Mutations in a nanobody against a Patulibacter DUF1918 domain

The nanobody covered a stretch of strands and adjoining loops on the DUF1918 domain-containing protein from Patulibacter, where hydrophobic side chains lay among charged ones. All structures and effects on binding described here were computed, and none was measured.

Target sequence: MTETISSFEQARPGDWLESPVAGGGPPRRGLILEVRGGPGHRRFLVRWDEEHEAIHYPEPHERLRRE

Starting nanobody: QVQLVESGGGLVQAGGSLRLSCAVSGRTFRTIAMGWFRQAPGKEREFVATIYVKSGRPLYADSVKGRFTISRDTAKNMVFLQMNSLKIEDTALYYCAVLDRSSYYNPFSANYYGYWGQGTQVTVSS

The two are predicted to dock like this:
């Protein structure tokens, strides 16, 4: 069962970040590998695919899913 | 058939160290990662650490970073968990597990691990 996490402050490694894409296709999914920064200043190390990881600053239109 | 056998658990005082070993026998078709989970009484099984087979990259739960180190002996097909600065809250049954799925996997989630050992008990006393 997958649940939506209501706040980026509650993110943890293993959560999925969903980011809407232009054009209305399925959202981009990335796996949170690390949570960095303090309260109010969260950023995530996100694995978008096997070869692509990046530091990502969460945006209001993005969602967190937890399995 | 694949078998995982953990060893190295025991009773240790807080602040102490233990080294867990997991011997993996048999063959999987595609091993992505080998890792450790733990379960305390009355709690759900939780992720501790995993190591990617190809790259050797470790991943750790936040609660153990800086204290635990996962490593692998490729020649002996073994995975190890060095546990330092042990705390009472580290008390649990520790399981070795193998992730052999492809595509969209989540190494932090037990659901993606297809093979499991029977566990080794770690008890940390004050």
């Amino acid at each position: 069962m997958t649940e939506t996490i209501s706040s980026f402050e509650q993110a943890r490694p293993g959560d999925w970040l969903e980011s809407p894409v232009a054009g209305g296709g399925p959202p981009r999914r990335g796996l949170i590998l690390e949570v960095r920064g303090g309260p109010g200043h969260r950023r995530f190390l996100v694995r978008w695919d096997e070869e692509h990881e990046a530091i990502h600053y969460p945006e209001p239109h993005e969602r967190l899913r937890r399995e | 058939q694949v078998q995982l056998v953990e060893s190295g658990g025991g009773l240790v005082q807080a602040g102490g160290s233990l080294r867990l070993s997991c011997a993996v026998s048999g063959r999987t078709f595609r091993t992505i990662a080998m890792g450790w989970f733990r379960q305390a009484p009355g709690k759900e099984r939780e992720f501790v650490a995993t190591i990617y087979v190809k790259s050797g990259r470790p991943l750790y739960a936040d609660s153990v970073k800086g204290r635990f180190t996962i490593s692998r002996d490729t020649a002996k097909n073994m995975v190890f968990l060095q546990m330092n600065s042990l705390k009472i809250e580290d008390t649990a049954l520790y399981y070795c597990a193998v992730l052999d799925r492809s595509s969209y996997y989540n190494p932090f989630s037990a659901n993606y691990y297809g093979y499991w050992g029977q566990g080794t008990q770690v008890t940390v006393s004050s």

Numbering ran sequentially along each chain, with no antibody scheme. Initially, CDR3 lay across the target's P13, G14, W16, L31 and L33 and reached R47, E50 and E67, while CDR2 formed a salt bridge with the target's E53. Each design was made from, and compared with, the best one so far, called the parent.

The first mutation, L to H at position 59 in CDR2, was predicted to be deleterious. The leucine had only grazed the target's L33, and with histidine the nanobody could not be placed reliably. A more polar ring may have suited that hydrophobic neighbor poorly.

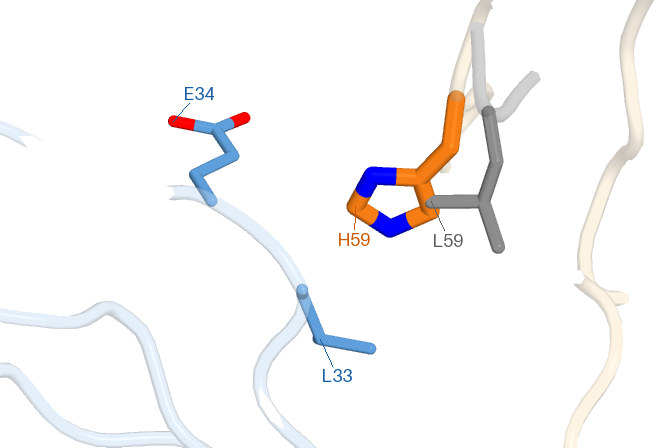
L to H at position 59 near the target's L33 and E34, with the old side chain gray, the new one orange and target residues blue. The close-ups each come from a single predicted structure, whose polar contacts are dashed; a bond that most other predictions lack is treated as absent in the text.

With N to D at position 106 in CDR3, predicted affinity was much lower. The asparagine had hydrogen-bonded to the target's G14 backbone and rested against W16 and L31; the mutant had no dependable binding mode. Aspartate is similar in size but charged and unable to donate a hydrogen bond, which probably mattered here.

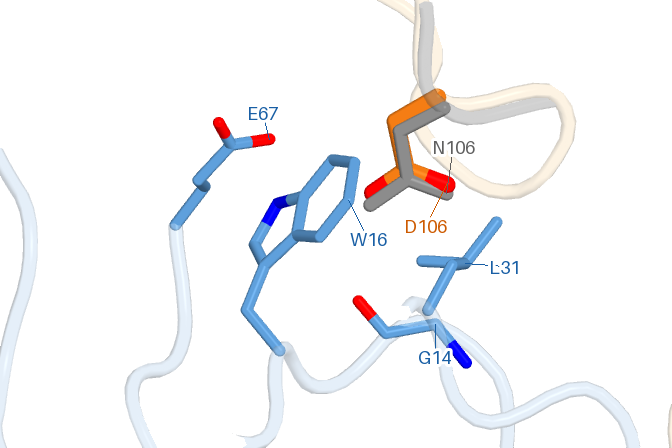
N to D at position 106, overlaid on the parent's pose, with the target's G14, W16, L31 and E67.

S to R at position 109 in CDR3 gave a better predicted binder. Serine had hardly reached the target's E67, whereas the long, positive arginine lay against it, formed a salt bridge and hydrogen-bonded to its backbone. The nanobody's N106 also gained a hydrogen bond to E67. This design became the parent.

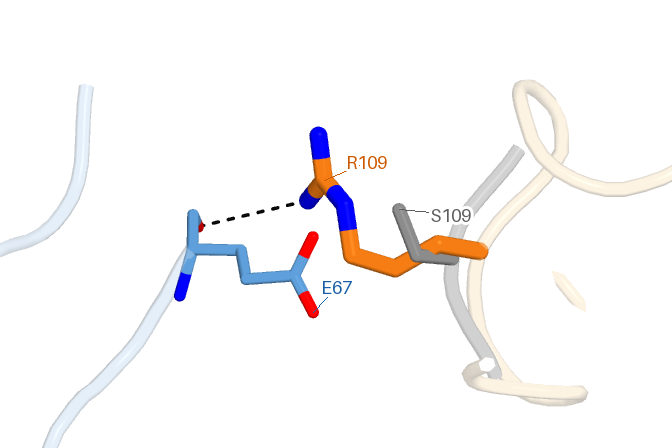
S to R at position 109 beside the target's E67.

The modelled interaction got much weaker with F to M at position 108 in CDR3. Phenylalanine had covered the target's P13, G14 and L33, and methionine left the complex poorly defined. Both are hydrophobic, so the patch seemed to need the broad, rigid ring as well.

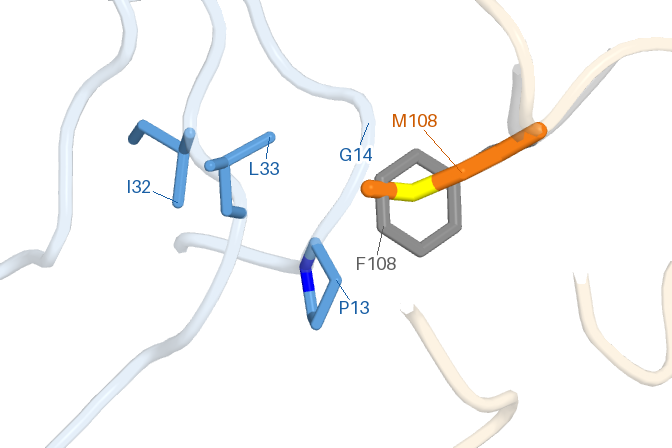
F to M at position 108 with the target's P13, G14, I32 and L33.

Combining S to N at position 55 in CDR2 with Y to R at position 104 in CDR3 was predicted to be neutral. Neither original residue had held a stable contact, nor did the new asparagine. The arginine sat near the target's like-charged R29, while the nanobody's R57 gained a salt bridge with E34. These changes may have offset each other, and the parent was kept.

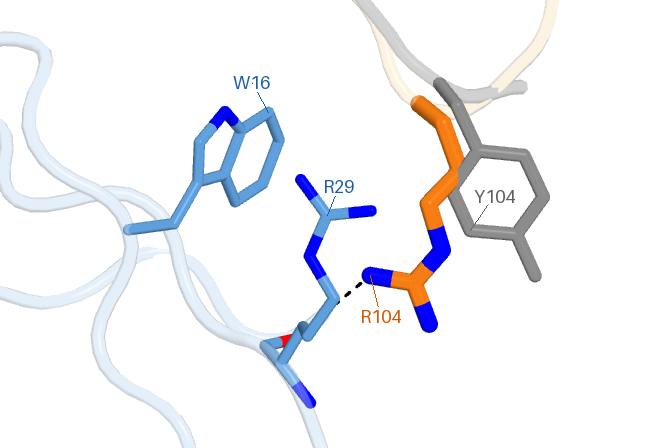
Y to R at position 104 near the target's W16 and R29.

S to N at position 55, paired this time with Y to L at position 105 in CDR3, had a strongly positive predicted effect. The asparagine now hydrogen-bonded to the target's E53. Leucine gave up the tyrosine's packing and hydrogen bonds with the target's R47 and merely brushed W16. Elsewhere, the nanobody's K54 gained a salt bridge with E50, its S103 settled against E50 and its R57 against L45, while its N106 left L31. The smaller side chain may have let the loops reseat, but neither mutation was tested alone. Both were carried forward.

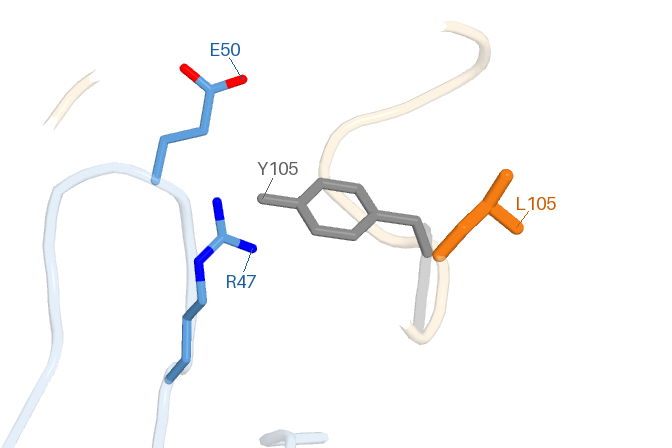
Y to L at position 105 with the target's R47 and E50.

P to Y at position 107 in CDR3 made a far poorer predicted binder. Tyrosine kept the proline's contact with the target's L31 and added packing and a hydrogen bond to R47, so the contacts did not explain the loss. Proline's restraint on the loop backbone may have been worth more.

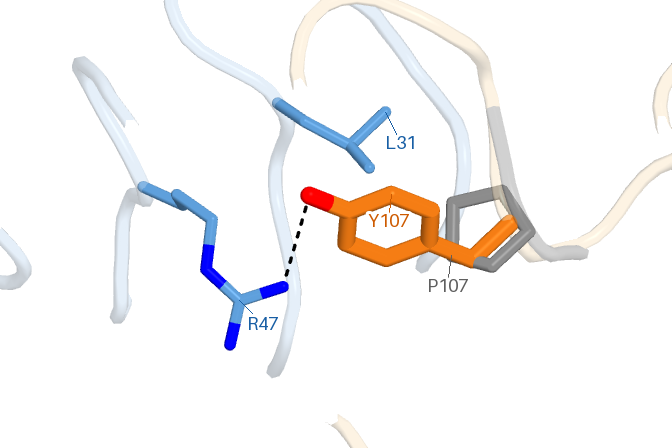
P to Y at position 107 with the target's L31 and R47.

For Y to W at position 52 in CDR2, the predicted effect was strongly negative. Both rings lay against the target's R47, but the nanobody's N55 lost its hydrogen bond to E53. The larger ring possibly displaced its own loop.

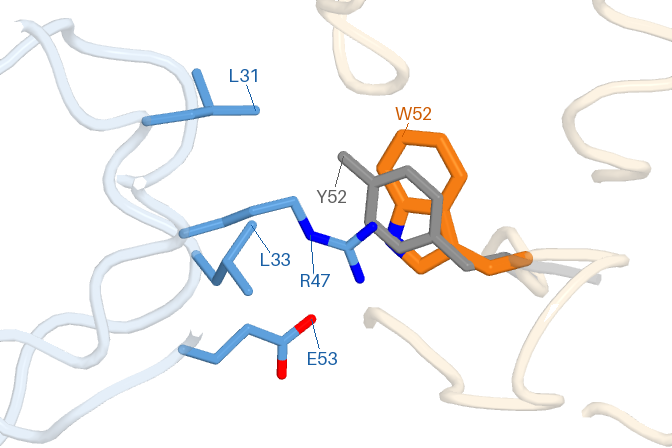
Y to W at position 52 among the target's L31, L33, R47 and E53.

Together, N to D at position 55 and S to L at position 103 in CDR3 were predicted to be highly deleterious. Aspartate lost the hydrogen bond to the target's E53, which would be expected to repel it. Leucine still touched the target's E50 but lacked the serine's hydrogen bonds to E50 and R47. Despite new contacts elsewhere, the nanobody's R30 also lost its salt bridge with E50, and its R57 lost packing on L45 and E53. Either mutation could have been responsible.

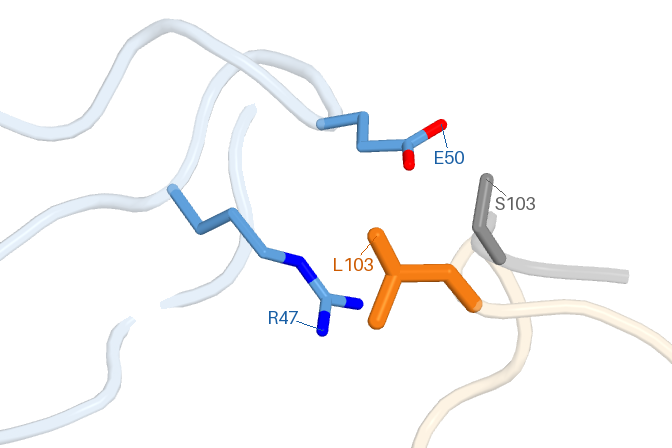
S to L at position 103 with the target's R47 and E50.

Predicted affinity was far lower with N to W at position 106. The asparagine had linked the target's G14 backbone and E67 through hydrogen bonds, and with tryptophan no convincing complex emerged. Alongside the aspartate result, this suggested a site for a small, neutral hydrogen-bond donor.

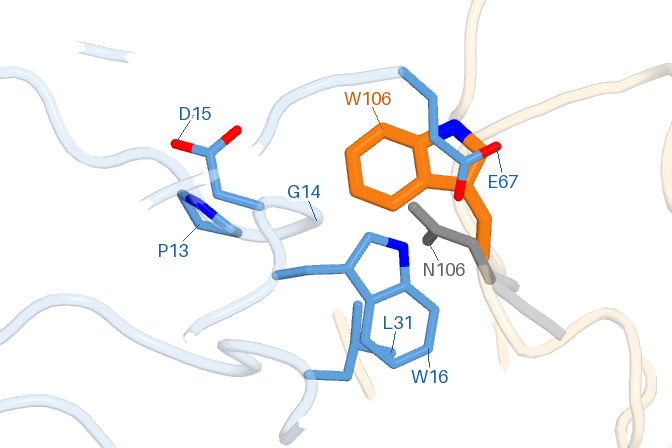
N to W at position 106, overlaid on the parent's pose, with the target's P13, G14, D15, W16, L31 and E67.

Y to R at position 104, now on its own, was predicted to be beneficial. Tyrosine had skimmed the target's W16 and D49, and arginine skimmed W16 and R29, so direct contacts offered little explanation. Added positive charge may have suited the acidic residues in the area. The earlier neutral result had come from a design that still carried Y105. This design became the parent.

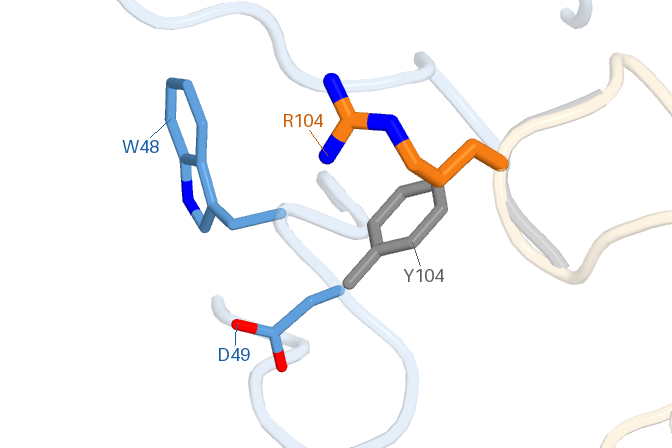
Y to R at position 104 near the target's W48 and D49.

Y to G at position 112 in CDR3 left predicted affinity about the same. The tyrosine's packing and hydrogen bond with the target's E67 disappeared, as did packing between the nanobody's K54 and E50. The nanobody's N106 and R109 still held E67, perhaps making the tyrosine redundant. The parent was retained.

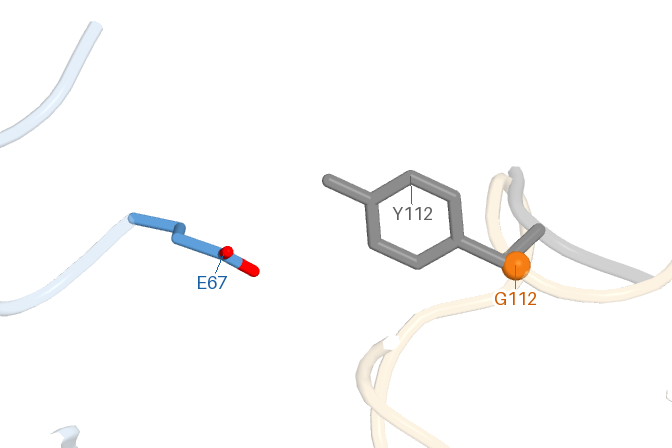
Y to G at position 112 beside the target's E67.

R to K at position 30 in CDR1 was predicted to be neutral. Lysine kept the charge but not the salt bridge with the target's E50, while the nanobody's Y52 gained a hydrogen bond to R47. That bridge appeared dispensable, and the mutation was not adopted.

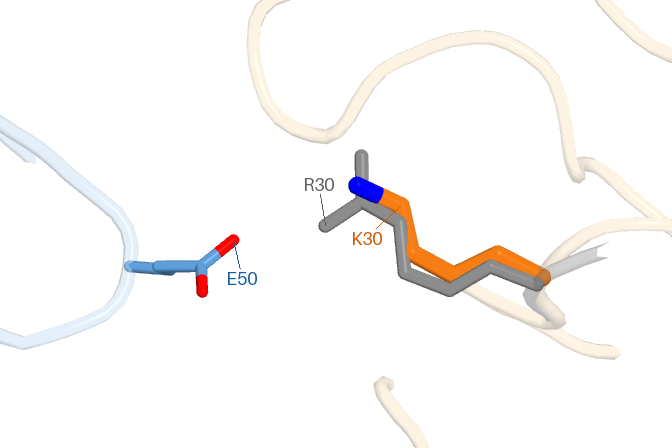
R to K at position 30 near the target's E50.

With F to N at position 108 and R to Y at position 109, the modelled interaction got far weaker. The design lost both the ring covering the target's P13, G14, L31 and L33 and the charge paired with E67, and its placement became uncertain. The two effects could not be separated.

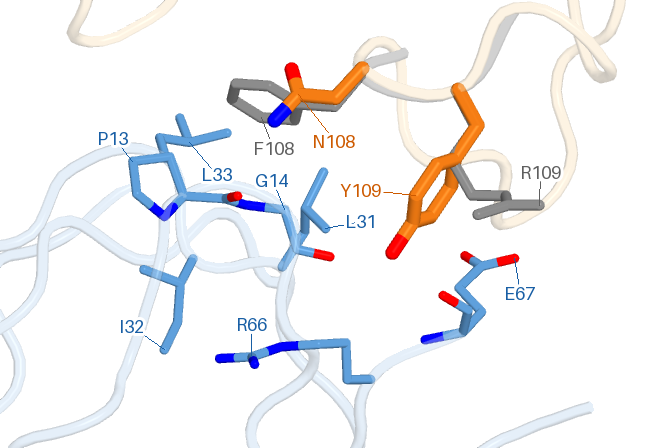
F to N at position 108 and R to Y at position 109, overlaid on the parent's pose, with the target's P13, G14, L31, I32, L33, R66 and E67.

R to S at position 109, a return to the starting residue, gave a much poorer predicted binder. Serine scarcely met the target's E67, losing the salt bridge, backbone hydrogen bond and packing. Contacts around the target's R47 and E50 also rearranged, suggesting that the arginine helped steady the wider interface.

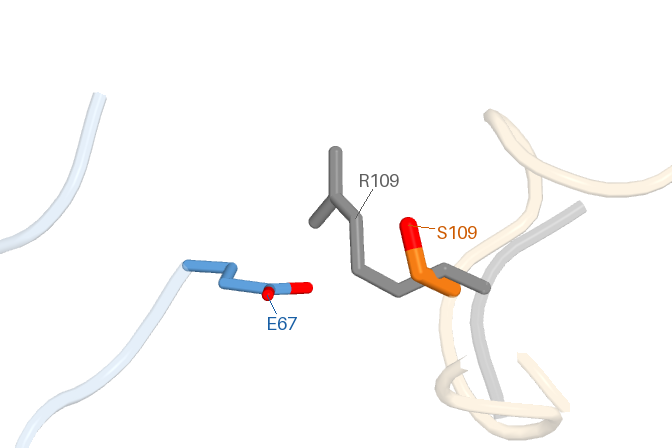
R to S at position 109 beside the target's E67.

L to D at position 59 had a large negative predicted effect. In this parent the leucine sat against the target's L33, which aspartate only just reached. The nanobody's K54 shifted from E50 toward E51, and its R57 from L45 to L33. As with histidine, a polar side chain seemed a poor partner for L33.

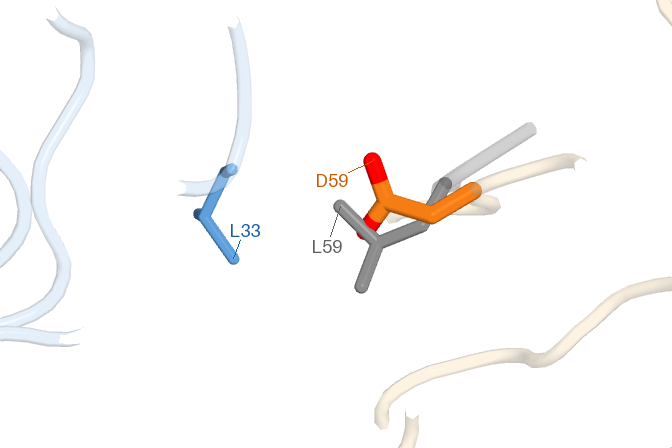
L to D at position 59 beside the target's L33.

Y to V at position 52 was predicted to be strongly deleterious. Valine lost the tyrosine's contact with the target's R47, and gains elsewhere, including a backbone hydrogen bond from the nanobody's L105 to R47, did not compensate. With tryptophan also disfavored, the site appeared to suit a ring of tyrosine's size.

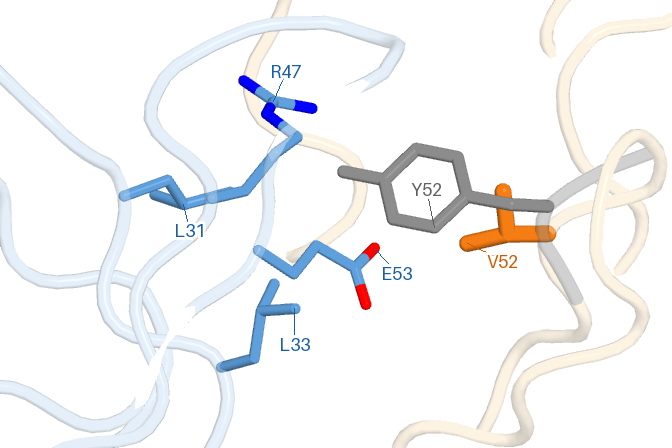
Y to V at position 52 among the target's L31, L33, R47 and E53.

The best design overall carried S to N at position 55, Y to R at position 104, Y to L at position 105 and S to R at position 109. It was a far better predicted binder than the starting nanobody, with a confidently modelled interface.

Final nanobody: QVQLVESGGGLVQAGGSLRLSCAVSGRTFRTIAMGWFRQAPGKEREFVATIYVKNGRPLYADSVKGRFTISRDTAKNMVFLQMNSLKIEDTALYYCAVLDRSSRLNPFRANYYGYWGQGTQVTVSS

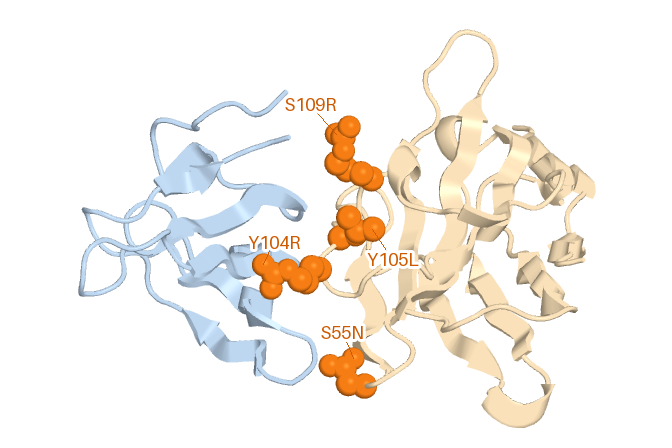
The final complex, with the target pale blue, the nanobody pale orange and side chains that differ from the start as orange spheres.

On the target's P13, G14, L31 and L33 patch, the predictions favored nonpolar nanobody residues of particular shapes: F108, P107 and L59. They favored a small amide at nanobody position 106 for the target's G14 backbone and E67, arginine at 109 for E67, and tyrosine at 52 against R47. Around the target's E50, E51 and E53, the preferred designs offered positive or hydrogen-bonding side chains through K54, N55, R57 and S103, although none was tested singly. Leucine at 105 was favored together with N55, and arginine at 104 in that background, while R30 and Y112 were each replaceable. The predictions argued against acidic residues at 59 or 106, extra bulk at 52, 106 or 107, and losing the ring at 52 or 108 or the arginine at 109.